# Fitting a helical minibinder to a head decoration protein

The target, a head decoration protein from Actinomycetes: MTLTLTPQAPMDPPSFTTDPDGFEVPAFNTQSPHAGKVQSGTQAGSDTPTRYVKVAGVDRPVLAAGLHIPVGAPIPVASEQRGQATEYVVSGLGQADDPALLNRRYMVVGVPAKSFATARRLDVIQL

The starting binder, 94 residues long: SRQRRVLRKIISNLAELLEMAQKGESDKKLLKVLNQMMKYIAQIPDKELRQKLKRYGNKLEKAIKDDDGSKEAKAKIRRFIAKILVFANFNYNQ

The site centres on target strand residues G22 to P26, where the aromatic F23 sits among the acidic D19, D21 and E24. Binder helices 3 and 4 cover this stretch, and helix 4 also reaches the target's P14, F16 and loop residue A56.

All structures and outcomes here are computed predictions, and no binding has been measured. Each variant is compared with the template, meaning the best design so far.

## Around the target's F23 strand

Q: Is predicted binding better after R79→F + F80→V, or not?

A: Not. It's far worse. In the template's helix 4, F80 rests against target D21 and F23, while R79 only grazes D21. The variant has no reliable pose, so its contacts are unknown. Shrinking F80 may cost important packing, but the two replacements cannot be separated here.

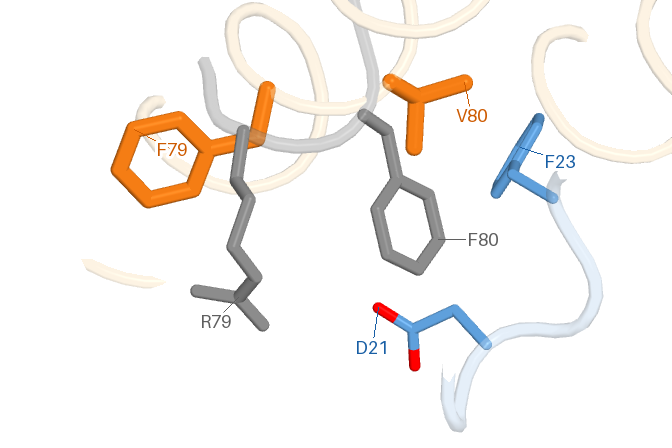
R79→F + F80→V near target D21 and F23, with old side chains in gray, new ones in orange and target residues in blue. In every panel, a dashed line is a polar contact in that particular model; the text counts only contacts that most of the models share.

Q: Does F87→Y favour binding or disfavour it?

A: Neither, the prediction suggests. This helix 4 ring keeps its contact with target E24 and, as tyrosine, also reaches target F16. The hydroxyl seems to fit without adding much, so the template keeps F87.

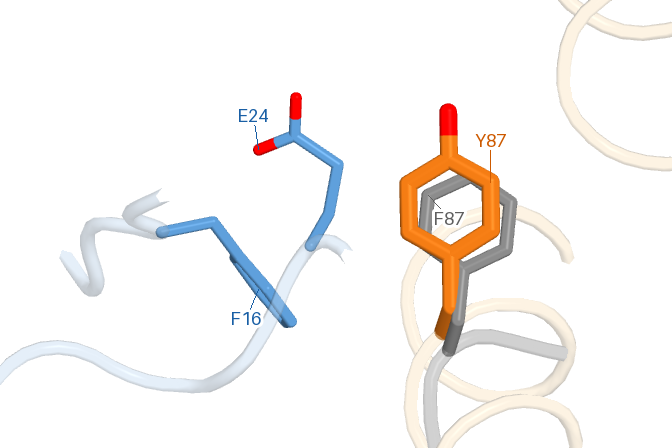
F87→Y beside target F16 and E24.

Q: Does I84→V make the binder–target association less stable?

A: No, modelled stability is about the same. Valine is one carbon smaller than isoleucine, yet it still meets target F23 from helix 4. Binder K59 loses its hydrogen bond to the backbone of target D21, at no evident net cost. I84 stays.

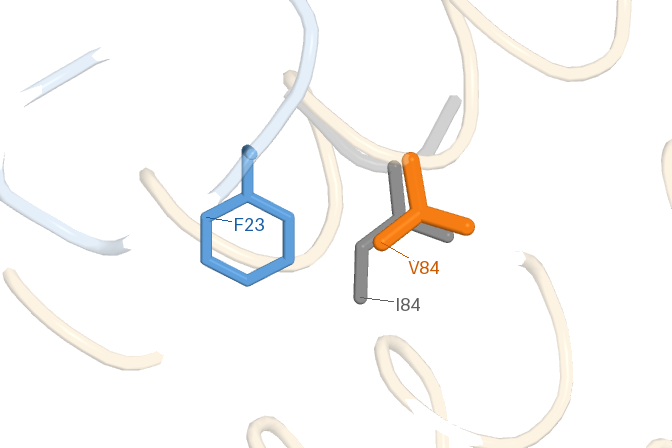
I84→V next to target F23.

## Along helix 4 and across to helix 3

Q: Would N89→I + F90→M disrupt binding to the target?

A: Yes, binding is predicted to weaken. Near the end of helix 4, position 89 moves from target A56 to V55. Methionine at 90 keeps target F16 but exchanges P14 for P26 and G83. The whole binder shifts, taking its L85 from target A56 to R60 and bringing its Y92 onto A56. Either replacement could be responsible, and neither is carried forward from this variant.

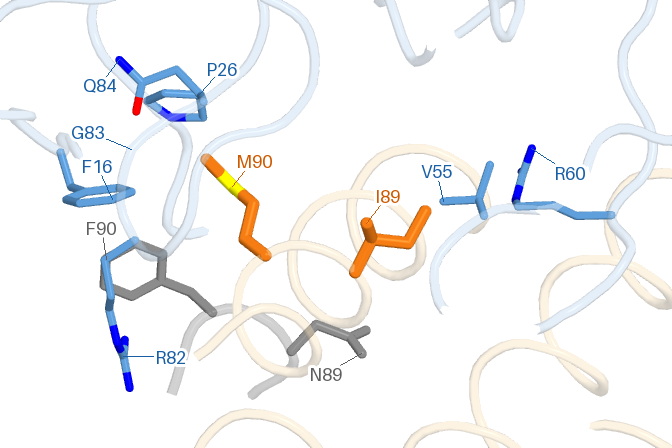
N89→I + F90→M among target F16, P26, V55, R60 and G83.

Q: How would you describe the impact of K59→Y on binding?

A: Negligible, going by the prediction. On helix 3, tyrosine lies against target G22 and F23 as lysine does, but drops the hydrogen bond to target D21's backbone. As with I84→V, that bond looks dispensable. The template is unchanged.

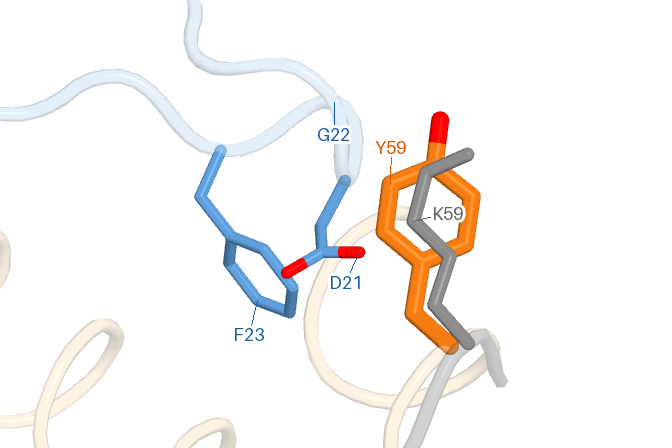
K59→Y alongside target D21, G22 and F23.

Q: Is binding expected to be better after R79→F + K83→R, or not?

A: Not. It comes out worse. Binder K83 forms salt bridges with both target D19 and D21. Arginine keeps only the bridge to D19, though it still touches target F23 and V25, and binder F79 merely brushes the two aspartates. The pose shifts too: binder L85 and N89 leave target A56, Y92 arrives there, and N89 meets target V55. Poorer charge pairing with this acidic patch is a plausible cause, and either replacement could contribute.

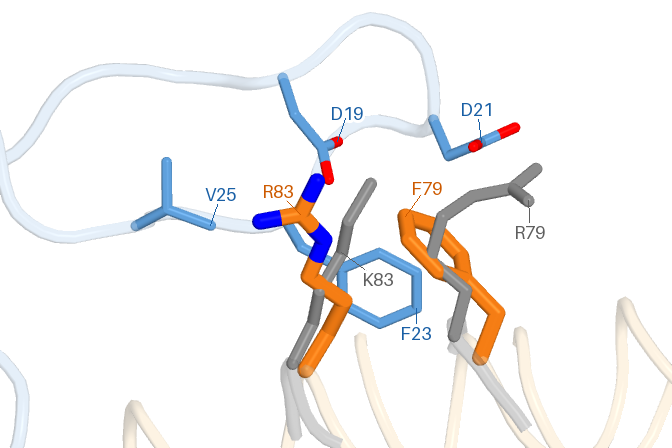
R79→F + K83→R with target D19, D21, F23 and V25.

Q: Does F80→I favour binding or disfavour it?

A: Disfavours it, according to the model. Isoleucine still contacts target F23 but no longer reaches D21. Since this replacement comes alone, it suggests that being hydrophobic is not enough at binder position 80, and that the flat ring's shape and reach matter.

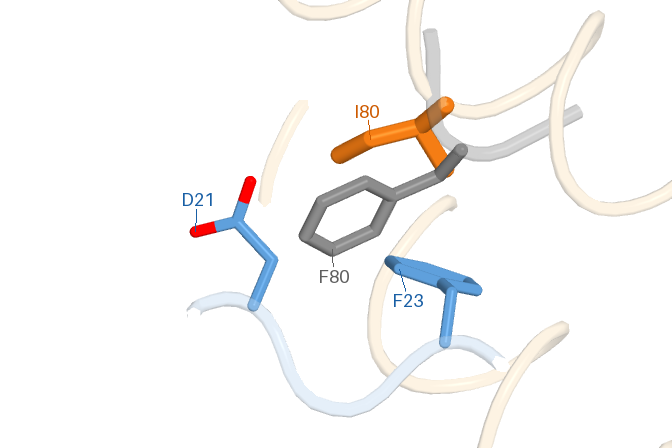
F80→I facing target D21 and F23.

Q: Does K52→N + F80→W make the association less stable?

A: Yes, the computed association is much less stable, and no dependable pose emerges. Neutral asparagine cannot reproduce the salt bridge from binder K52 to target E24, and tryptophan may be too bulky for F80's place against target D21 and F23. Either or both could explain the drop.

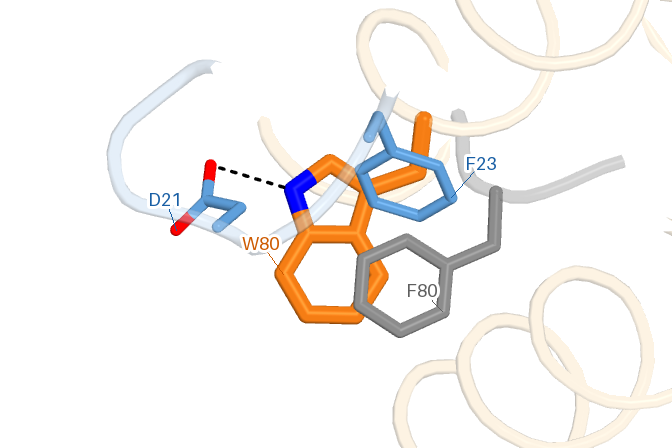
The F80→W replacement beside target D21 and F23.

Q: Would L85→W disrupt binding to the target?

A: No, predicted binding looks undisturbed. From helix 4, the larger side chain covers target G57 as well as A56. Binder L18 also gains target G57, and binder Y56 gains target E24. Meanwhile binder K83 and N89 lose their packing against target D19 and A56, respectively. These changes may cancel out, and L85 stays.

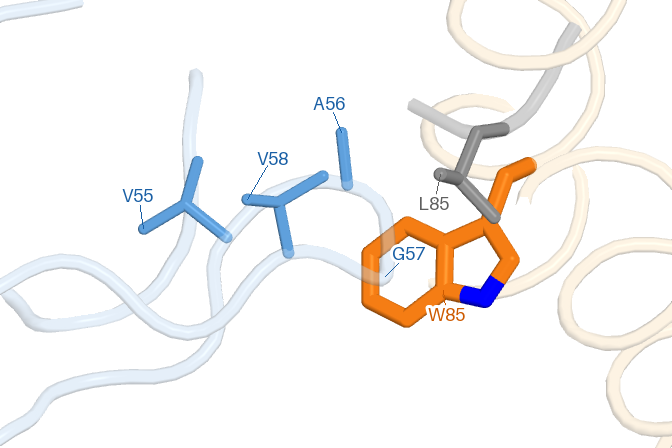
L85→W by target V55, A56, G57 and V58.

Q: What impact does Y56→F + F90→Y have on binding?

A: A positive one, by prediction, and the pair enters the template. Without its hydroxyl, the helix 3 ring at 56 contacts target E24 as well as F23. The ring at 90 gains a hydroxyl and keeps the same target partners, P14 and F16. Both sites remain aromatic, but neither can take the credit alone. The added E24 contact is an incomplete explanation, since it also appears with F87→Y and L85→W.

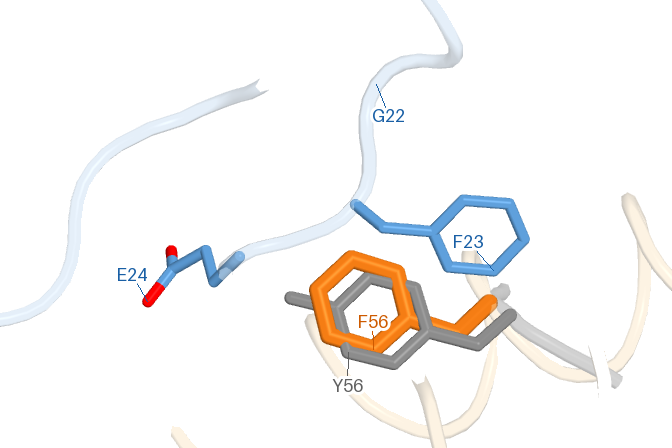
The Y56→F replacement against target G22, F23 and E24.

Q: Is modelled binding better after F80→K, or not?

A: Not. It's far worse, and the binder can no longer be placed with confidence. Lysine might seem a natural partner for target D21, but the template's F80 also lies against target F23. A flexible, charged chain is probably a poor substitute for that ring-to-ring packing.

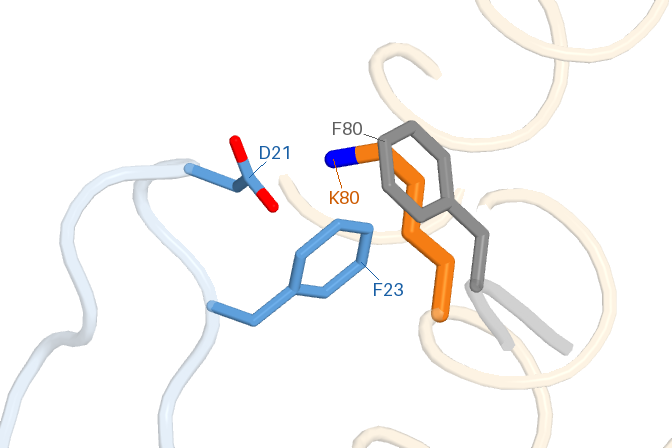
F80→K near target D21 and F23.

Q: Does R79→N + Y90→L favour binding or disfavour it?

A: It strongly disfavours predicted binding, leaving no trustworthy pose. The binder gives up both a positive charge near target D21 and the ring that covers target P14 and F16. The ring has the more substantial contacts, but this pair cannot show which loss matters more.

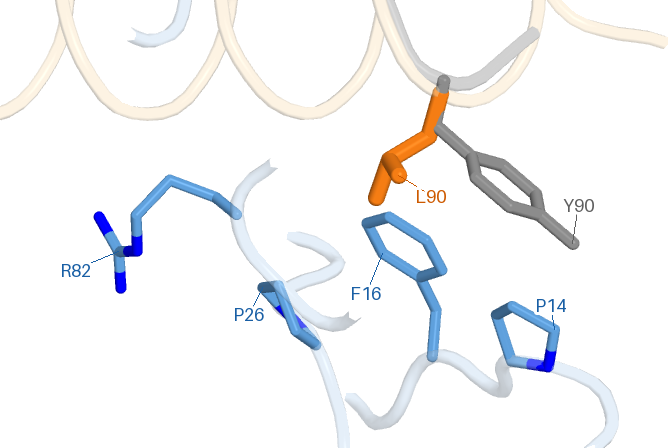
Y90→L, with the variant overlaid on the template's pose, near target P14, F16, P26 and R82.

## The A56 loop and the E24 side of the site

Q: Does A15→L make the binder–target association less stable?

A: No, it is predicted to become more stable, and L15 joins the template. Alanine at this helix 1 position has no lasting contact with the target, whereas leucine reaches target G57. Glycine has no side chain, so its exposed backbone probably offers a surface for the longer nonpolar group to lie against.

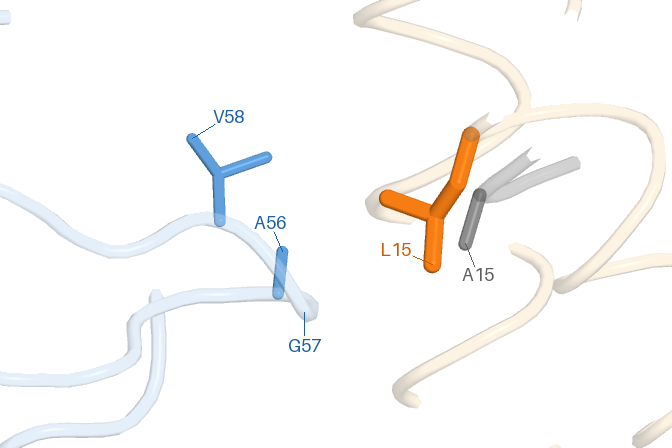
A15→L beside target A56, G57 and V58.

Q: Would F56→L disrupt binding to the target?

A: Yes, computed binding is severely disrupted, so F56 stays. Leucine holds on to target F23 but loses E24. Binder K52 also loses both its packing and its salt bridge with that glutamate. An aromatic ring at 56, whether phenylalanine or tyrosine, may help hold the charged pair in place.

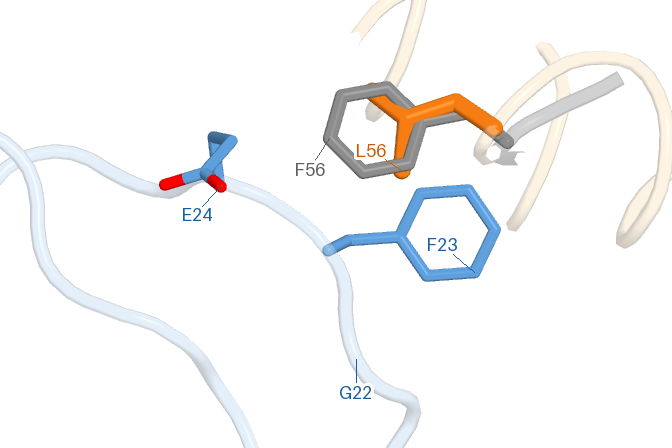
F56→L with target G22, F23 and E24.

Q: How would you describe the impact of N89→I alone?

A: Positive, the model suggests, and I89 goes into the template. Where asparagine touches target A56, isoleucine settles against target V55 and M107, two nonpolar strand residues that should suit it. The pose shifts, and binder V86 leaves target R82. Binder L18 and A82 now meet target L127, and binder Q22 hydrogen-bonds to the backbone of target Q126. This casts suspicion on the methionine in N89→I + F90→M, although the template has changed since then.

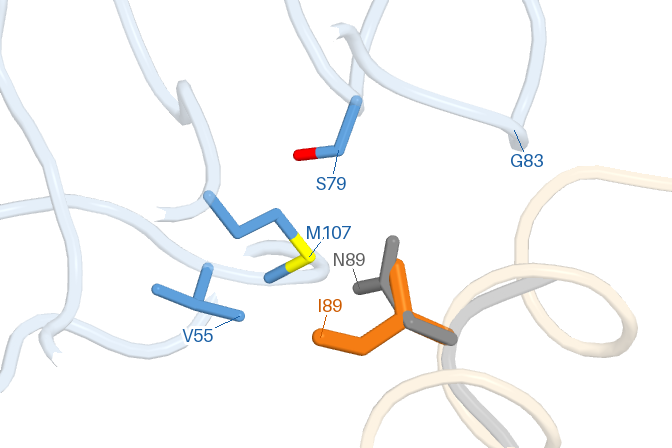
N89→I, with the previous binder overlaid on the new pose, near target V55, S79, G83 and M107.

Q: Is predicted binding better after Y92→F, or not?

A: Not better; essentially unchanged. Binder Y92 leans on target A56 and hydrogen-bonds to its backbone. Phenylalanine keeps the packing without the bond, which suggests the hydroxyl contributes little. The template retains Y92.

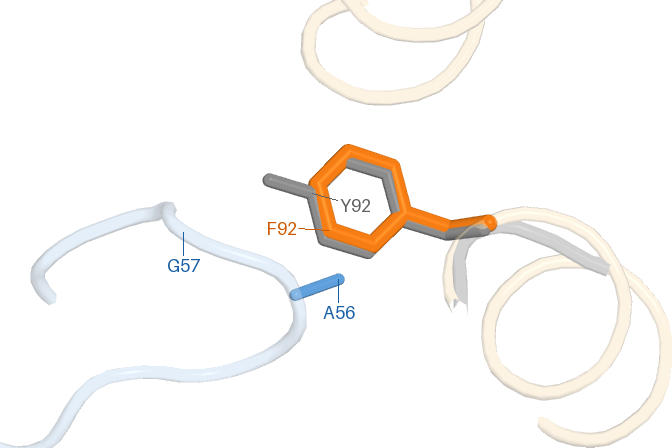
Y92→F next to target A56 and G57.

## The whole interface

The best design carries A15→L + Y56→F + N89→I + F90→Y. It is predicted to bind far better than the starting binder, and its interface is modelled with confidence. In this pose, binder L15 lies against target V55 and R60.

Its sequence: SRQRRVLRKIISNLLELLEMAQKGESDKKLLKVLNQMMKYIAQIPDKELRQKLKRFGNKLEKAIKDDDGSKEAKAKIRRFIAKILVFAIYNYNQ

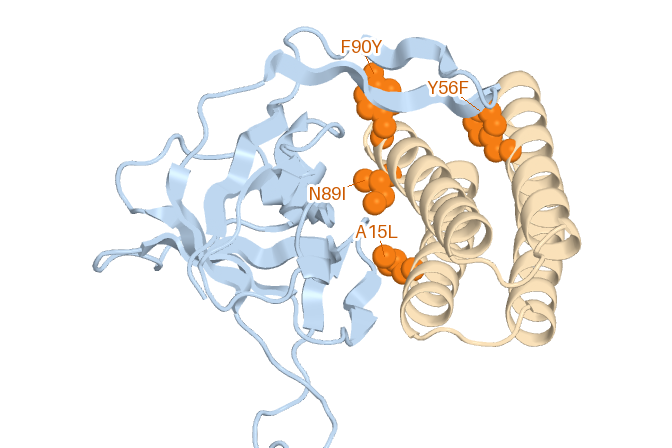
The final complex, with the target in pale blue, the binder in pale orange and side chains that differ from the start as orange spheres.

So what does this target want? The predictions favour aromatic rings around its F23 and E24, with phenylalanine at binder positions 56 and 80. They also favour nonpolar side chains near its V55, namely leucine at binder position 15 and isoleucine at 89. Less directly, paired replacements support keeping a ring at binder position 90 over target P14 and F16, and keeping binder K52, R79 and K83 near the target's acidic residues.

Binder positions 59, 84, 85, 87 and 92 each tolerate the one alternative tried, with no predicted gain. The clearest thing to avoid is trading away the central rings: leucine at 56, and isoleucine or lysine at 80, each weaken predicted binding on their own.